# A nanobody against a carboxypeptidase regulatory-like domain

The surface covered by this nanobody was made mostly of loops, rich in proline and other nonpolar residues, with a few charged side chains among them. It belonged to a carboxypeptidase regulatory-like domain-containing protein from Actinomycetota.

Target sequence: MKRFLPVLLLVPLLLAACGDDGSGADADSGVRGVVLLGPQCPVVQEASPCPDEPMPGVEVRALRDGSVVGRDRTDAVGRFEIALAPGTYVLQAIVGTDGPPPTAKPVNAIVLEGSFTDVTVPVDSGIR

Starting nanobody: EVQLVESGGGLVQAGGSLRLSCVASGIDISDHELAWYRQPPGNERDWVATIISKFTFYADSVKGRFTVSRDNAKNTLYLQMNSLEPEDTATYYCWDQDDDIWGQGTLVTVSS

All structures and outcomes were computed, and none was confirmed by experiment. Numbering runs sequentially along each chain and follows no antibody scheme.

At the start, CDR2 supplied most of the interface, while the binder's framework Trp47 rested on target Pro100 and Pro101. Each mutant was made from the best design so far and combined several swaps.

## CDR2 and the proline-bearing loops

Mutant 1 combined H32K, S53Q and F57W. Binder His32 had no lasting contact, Ser53 hydrogen-bonded to the backbone of target Pro56, and binder Phe57 lay against target Leu37, Pro101, Pro102 and Ser125. Prediction placed it far below the starting design. No reliable pose emerged; tryptophan may have been too bulky for that patch.

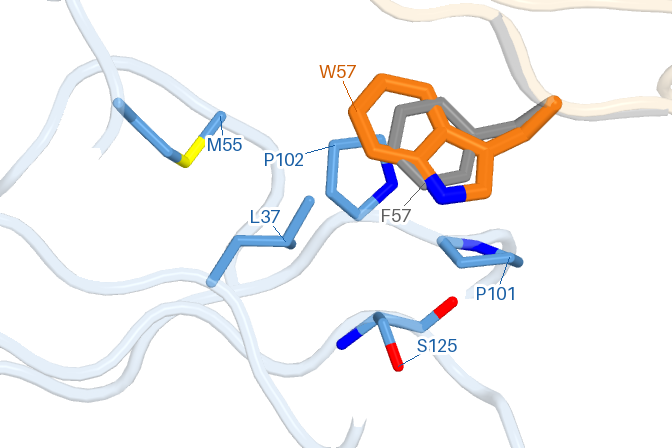
F57W overlaid on the earlier pose near target Leu37, Pro101 and Pro102, with the old side chain gray, the new one orange and target residues blue. In every panel, a dashed line is a polar contact in that particular model; the text goes by what most predictions agree on, which may be fewer bonds.

Mutant 2 carried E33M, T50Y and K54R. Binder Glu33 had grazed target Ile94, Val95, Gly96 and Pro102, binder Thr50 had brushed target Pro101 and Pro102, and binder Lys54 formed a salt bridge with target Glu53. The mutant was predicted to engage far less strongly than the start. It could not be placed with confidence. Arginine kept the charge, so altered shape or the other swaps may have mattered.

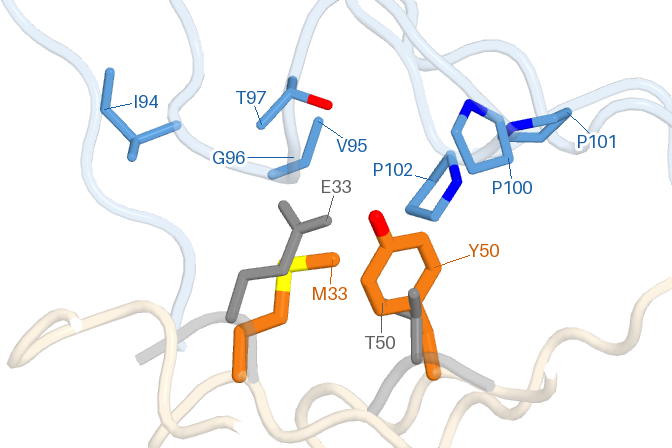
E33M and T50Y beside target Ile94 to Thr97 and Pro100 to Pro102.

Mutant 3 made S53L, F57M and D98N, changing the hydrogen-bonding serine, the ring on the target prolines and an aspartate that skimmed target Ile94. Set against the start, its computed binding was far inferior. Its pose was uncertain, perhaps because flexible methionine lacks the flat face an aromatic ring offers proline.

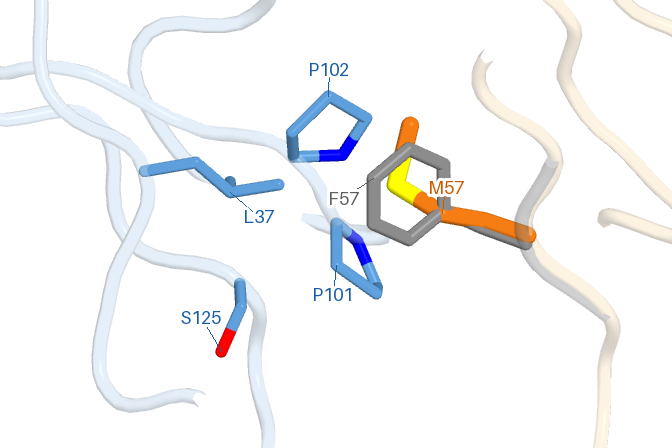
F57M overlaid on the earlier pose, with target Leu37, Pro101, Pro102 and Ser125.

Mutant 4 combined E33F, S53R, F55L and D98K. Besides the serine and two lightly engaged acids, it replaced binder Phe55, which had covered target Leu37, Glu53, Met55 and Pro56. Following these swaps, modelled binding was greatly impaired. No dependable pose remained, and either lost packing or added positive charge could have contributed.

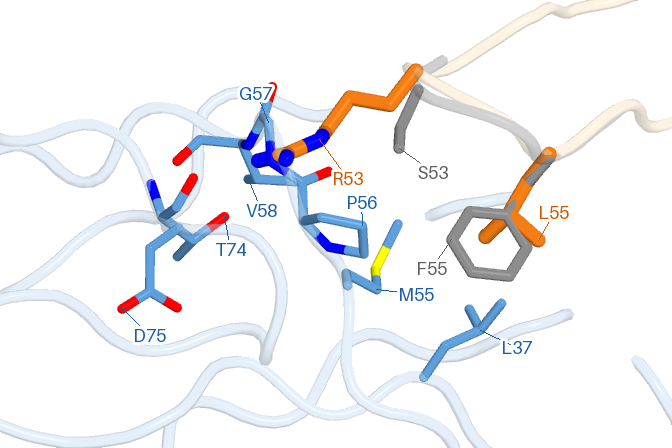
F55L and S53R overlaid on the earlier pose, near target Leu37, Met55, Pro56 and Asp75.

Mutant 5 carried H32Y, S53A and F57H, altering the free histidine, the serine bonded to target Pro56 and the ring on target Pro101 and Pro102. Prediction ranked it below the start, which stayed the best design so far. The nanobody docked differently: its His57 met target Leu63, Gln92 and Pro106, hydrogen-bonding to Gln92, its Ala53 grazed target Ile94 and Gly96, and its Tyr32 found no steady partner. The more polar ring may have suited the original patch poorly.

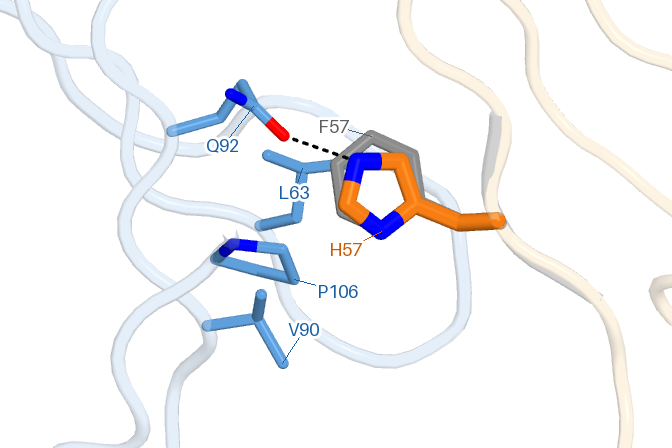
F57H with the old binder overlaid on the new pose, beside target Leu63, Val90, Gln92 and Pro106.

Mutant 6 made S53G, K54R and Q97K. The serine and lysine had bonded to target Pro56 and Glu53, and binder Gln97 had brushed target Val95 and Gly96. It was expected to engage far less strongly than the start. No credible pose was found; arginine may have fitted the salt bridge less well than lysine.

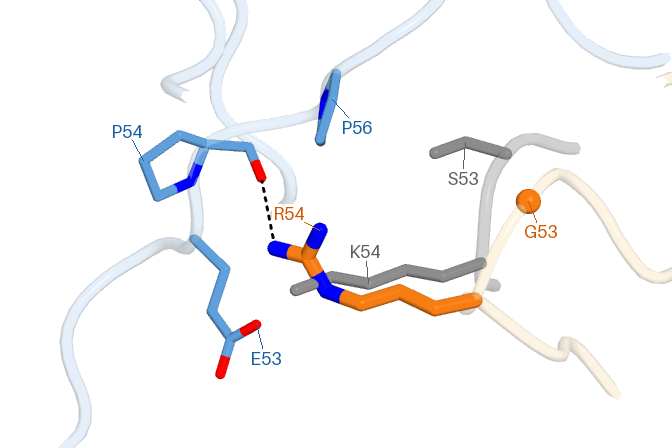
K54R and S53G beside target Glu53, Pro54 and Pro56.

## Binder position 52 and its neighbours

Mutant 7 combined D31N, E33Q, I52Y and D98E. Binder Asp31 had rested on target Arg73, binder Ile52 only skimmed target Met55, Ile94, Val95 and Pro102, and the other two acids lay loosely by target Ile94. Compared with the start, its predicted binding was superior, and it became the best design so far.

Binder Tyr52 sat against target Val58 and Val95 and hydrogen-bonded to the target backbone at Glu59 and Ile94. Binder Gln33 settled on target Val95, and binder Glu98 formed a salt bridge with target Arg73, while binder Asn31 only grazed target Gly57 and Arg73. The larger ring probably filled loose space and the longer acid probably gained reach, though no swap could be credited alone.

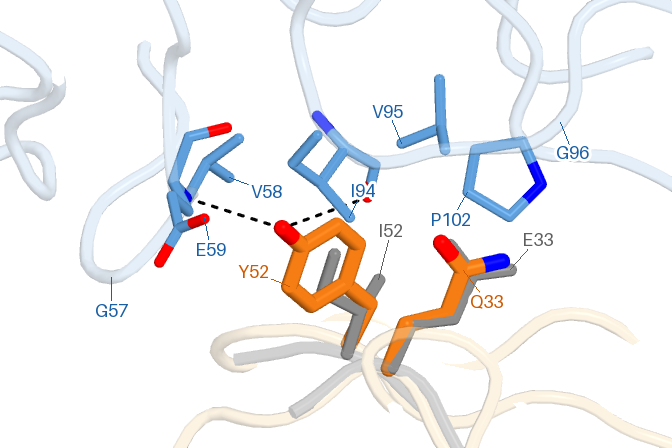
I52Y and E33Q among target Val58, Glu59, Ile94 and Val95.

Mutant 8 carried N31D, Y52R and F55K, replacing the asparagine near target Arg73, the tyrosine on the target valines and the ring on target Leu37, Glu53 and Met55. Afterwards, computed binding was much weaker than for mutant 7. The pose was unresolved, plausibly because two positive charges faced largely nonpolar surface.

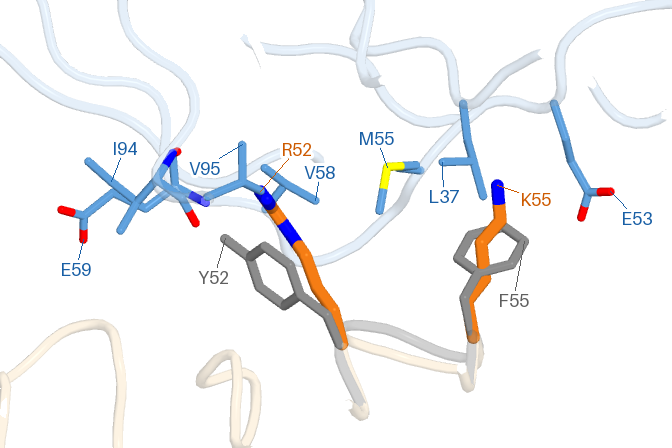
Y52R and F55K overlaid on the earlier pose, with target Leu37, Met55, Val58 and Val95.

Mutant 9 made T50L, Y52F, S53A and F55H, at residues that had lain by target Pro101, Val58, Pro56 and Met55, respectively. Prediction put it far below the best design so far. It gave no trustworthy pose. Polar histidine at binder position 55 or crowding at position 50 may have been responsible.

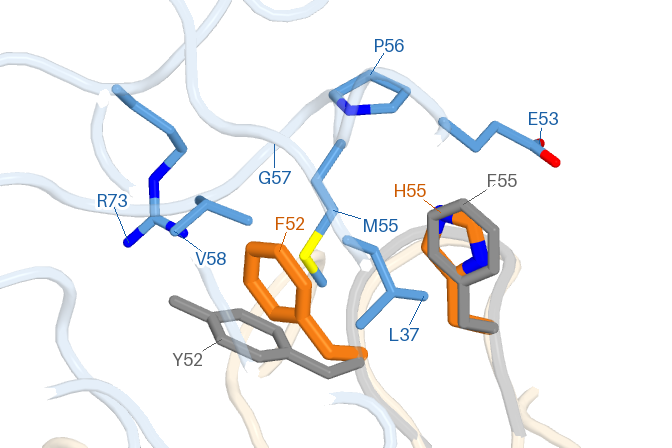
Y52F and F55H overlaid on the earlier pose, near target Leu37, Met55 and Val58.

Mutant 10 combined N31D, F55L and F57Y, changing the light contact with target Arg73 and both rings around target Leu37. It was predicted to engage far less strongly than the best design so far. No pose was convincing, which suggested that even conservative changes to this phenylalanine pair could be costly.

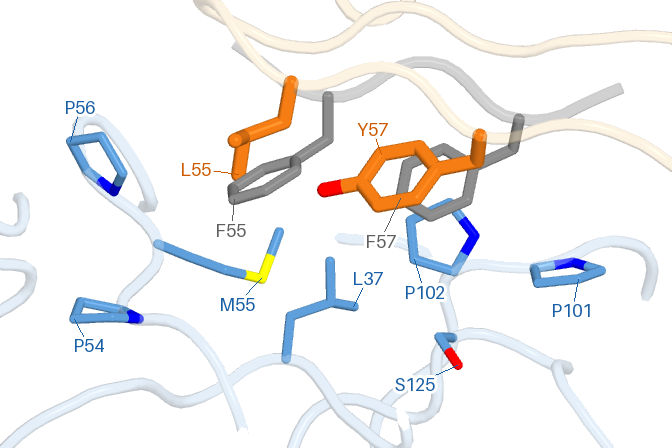
F57Y and F55L beside target Leu37, Met55, Pro101 and Pro102.

Mutant 11 carried Y52W, K54Y, F55P and E98D. The old residues had supplied packing on target Val58 and Leu37 and the salt bridges to target Glu53 and Arg73. Against the best design so far, its modelled binding was far inferior. Its placement was uncertain; a charge pair had been removed, and proline may have distorted CDR2.

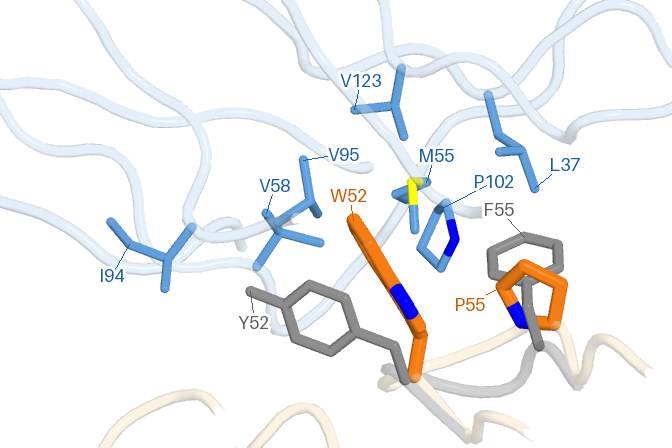
Y52W and F55P overlaid on the earlier pose, with target Leu37, Met55, Val58 and Val95.

Mutant 12 made Y52F, S53G and Q97L. The tyrosine had hydrogen-bonded to the target backbone at Glu59 and Ile94, and the serine at Pro56, while the glutamine brushed target Val95 and Gly96. Following these swaps, predicted binding improved over mutant 7, making this the best design so far.

Binder Phe52 lay on target Met55, Gly57 and Val58, binder Leu97 met target Gly96, and binder Gly53 had no steady contact. Elsewhere, binder Gln33 gained hydrogen bonds to the target backbone at Ile94 and Gly96, and framework Tyr37 gained one to target Thr97. A small resettling may have traded one set of bonds for another. Y52F and S53G had each appeared in a poorly ranked mutant, so the accompanying swaps evidently mattered.

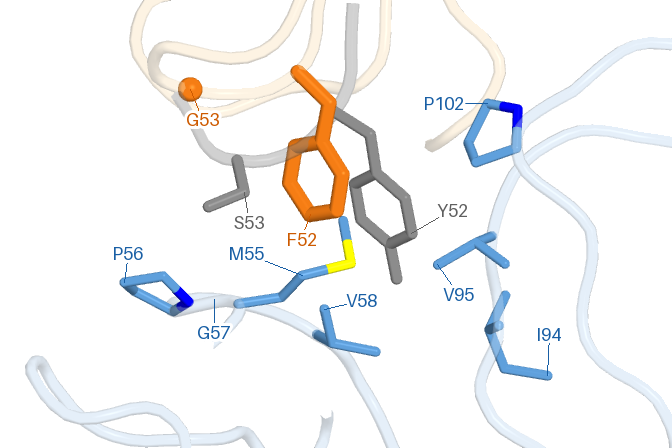
Y52F and S53G beside target Met55, Pro56, Gly57 and Val58.

## Binder position 33 and the aromatic contacts

Mutant 13 combined Q33E, F52L, T56L and L97F. Binder Gln33 had held the target backbone, the ring lay on target Met55, Gly57 and Val58, the threonine had no steady partner, and the leucine touched target Gly96. Prediction placed it below the best design so far.

Binder Glu33 lay against target Pro102 without the backbone bonds, and binder Leu52 made only glancing contacts. Binder Phe97 reached target Ile94 and Val95, and binder Leu56 stayed unengaged. The binder's Tyr37 and Trp95 both lost target Thr97. Glutamate lacks glutamine's hydrogen-bond donor and leucine is smaller than phenylalanine, so both may have loosened the fit.

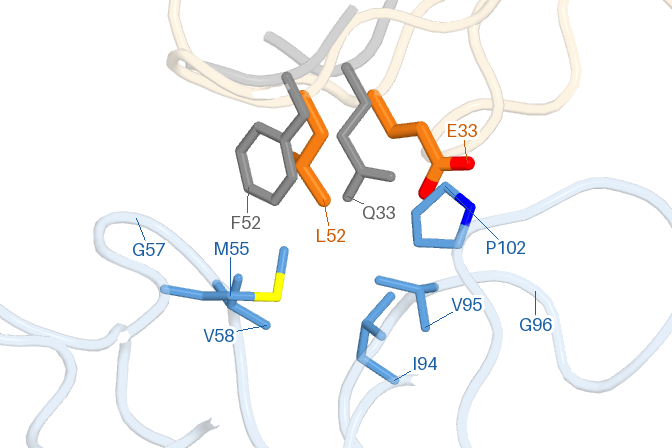
F52L and Q33E among target Met55, Val58, Ile94, Gly96 and Pro102.

Mutant 14 carried Q33L, F52R, F55L and F57M, replacing the backbone-bonding glutamine and the three rings spanning target Val58, Met55, Leu37 and Pro102. It was expected to engage far less strongly than the best design so far. No reliable pose survived, probably because so much of the interface changed together.

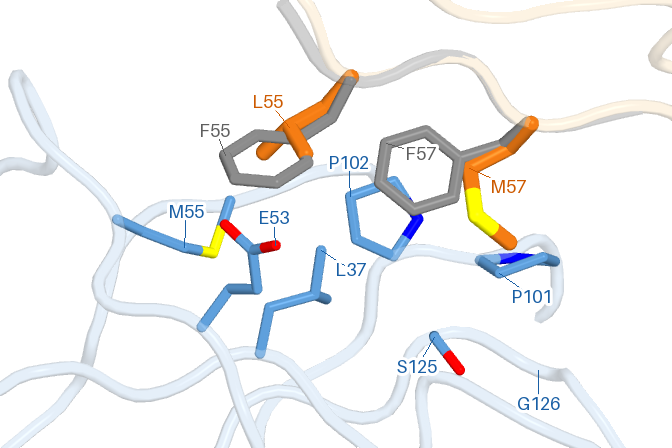
F57M and F55L overlaid on the earlier pose, with target Leu37, Met55, Pro101 and Pro102.

Mutant 15 made F52Y, F55V and F57W, at the rings covering target Val58, Met55 and Pro102, respectively. Set beside the best design so far, its computed binding was far inferior. The pose was undetermined. Tyrosine had been accommodated at binder position 52 earlier, making the other two swaps likelier causes.

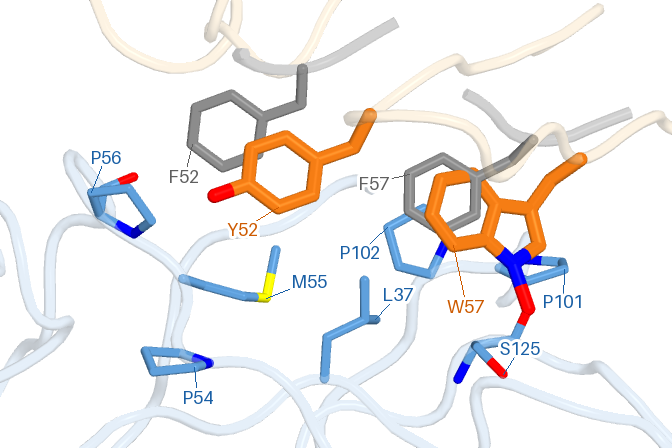
F57W and F52Y near target Leu37, Met55, Pro101 and Pro102.

## CDR3 and the Arg73 side of the target

Mutant 16 combined Q33F, F57N and E98P. The old residues had bonded to target Ile94 and Gly96, covered target Pro101 and Pro102, and paired with target Arg73. With these swaps, modelled binding fell far below that of mutant 12. No pose was dependable, perhaps because none of the replacements offered the chemistry those contacts used.

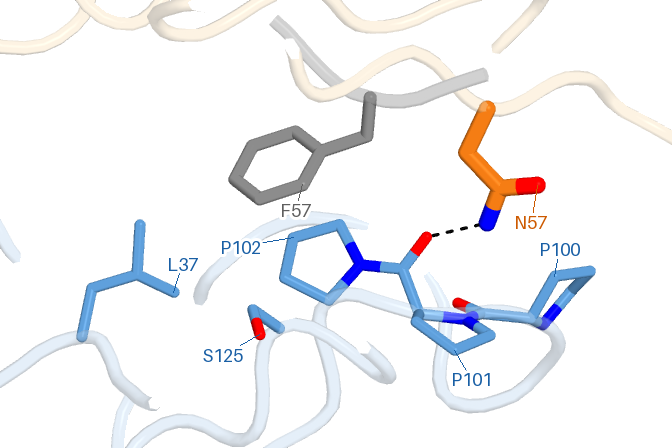
F57N beside target Leu37, Pro100 to Pro102 and Ser125.

Mutant 17 carried Q33R, F55L, T56P and E98K, altering the backbone-bonding glutamine, the ring on target Met55, the free threonine and the partner of target Arg73. Prediction ranked it far below the best design so far. It could not be docked confidently; lysine may have repelled that arginine, compounding the loss of a ring.

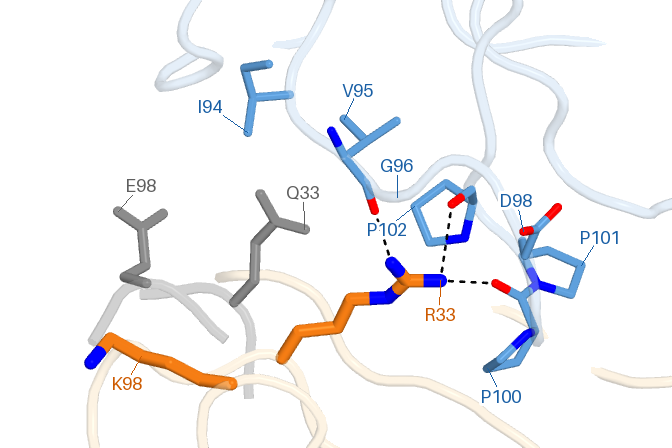
Q33R and E98K with target Ile94, Val95, Gly96 and Asp98.

Mutant 18 made F57M, L97R and E98Y, at residues that had met the target's proline patch, Gly96 and Arg73. It was predicted to engage far less strongly than the best design so far. No clear pose emerged, plausibly because aromatic packing and a salt bridge were given up together.

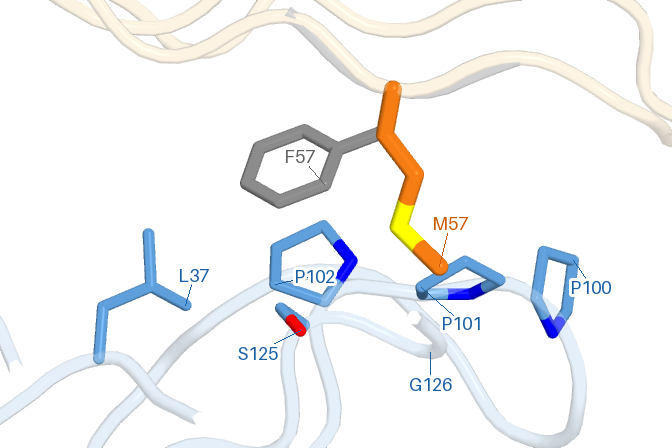
F57M overlaid on the earlier pose, near target Leu37, Pro101, Pro102 and Ser125.

Mutant 19 combined F52Y, K54R, F55D and L97I, whose predecessors had touched target Val58, Glu53, Leu37 and Gly96, respectively. Against the best design so far, its expected binding was far inferior. The pose was again uncertain. Aspartate would have put a negative charge beside target Leu37 and Glu53, probably suiting neither.

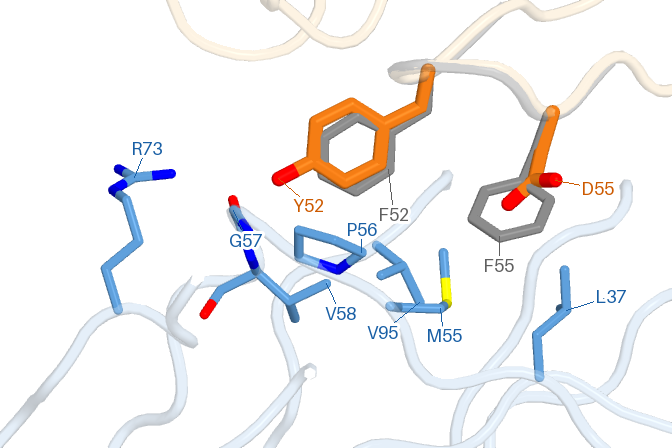
F52Y and F55D overlaid on the earlier pose, with target Leu37, Met55, Pro56 and Val58.

## The interface as a whole

The best design overall was mutant 12, carrying D31N, E33Q, I52F, S53G, Q97L and D98E relative to the start. Its predicted binding was far better than the starting nanobody's, and its interface was modelled with moderate confidence.

Final nanobody: EVQLVESGGGLVQAGGSLRLSCVASGIDISNHQLAWYRQPPGNERDWVATIFGKFTFYADSVKGRFTVSRDNAKNTLYLQMNSLEPEDTATYYCWDLEDDIWGQGTLVTVSS

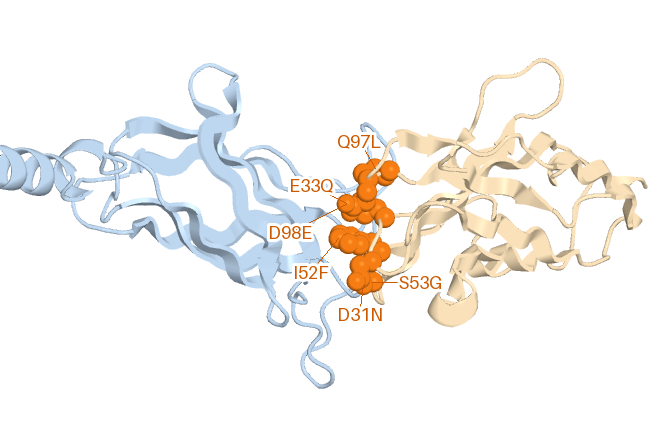
The final complex, with the target pale blue, the binder pale orange and side chains that differ from the start as orange spheres.

The predictions favored an aromatic CDR2: Phe52 on target Met55, Gly57 and Val58, binder Phe55 on target Leu37 and Met55, and binder Phe57 alongside framework Trp47 on the target's Pro100 to Pro102 stretch. Around this core they favored salt bridges from binder Lys54 to target Glu53 and from binder Glu98 to target Arg73. The target loop from Ile94 to Thr97 was best met by a neutral amide at binder position 33, supported by the binder's Tyr37, Trp95 and Leu97. The hydrogen bond from binder Ser53 was dispensable in that setting.

The predictions disfavored every mutant that replaced binder Lys54, Phe55 or Phe57, put arginine or leucine at position 52, or gave up Gln33 or Glu98 once present. Those swaps always came with others, so they marked positions to preserve first without establishing the cost of any single change.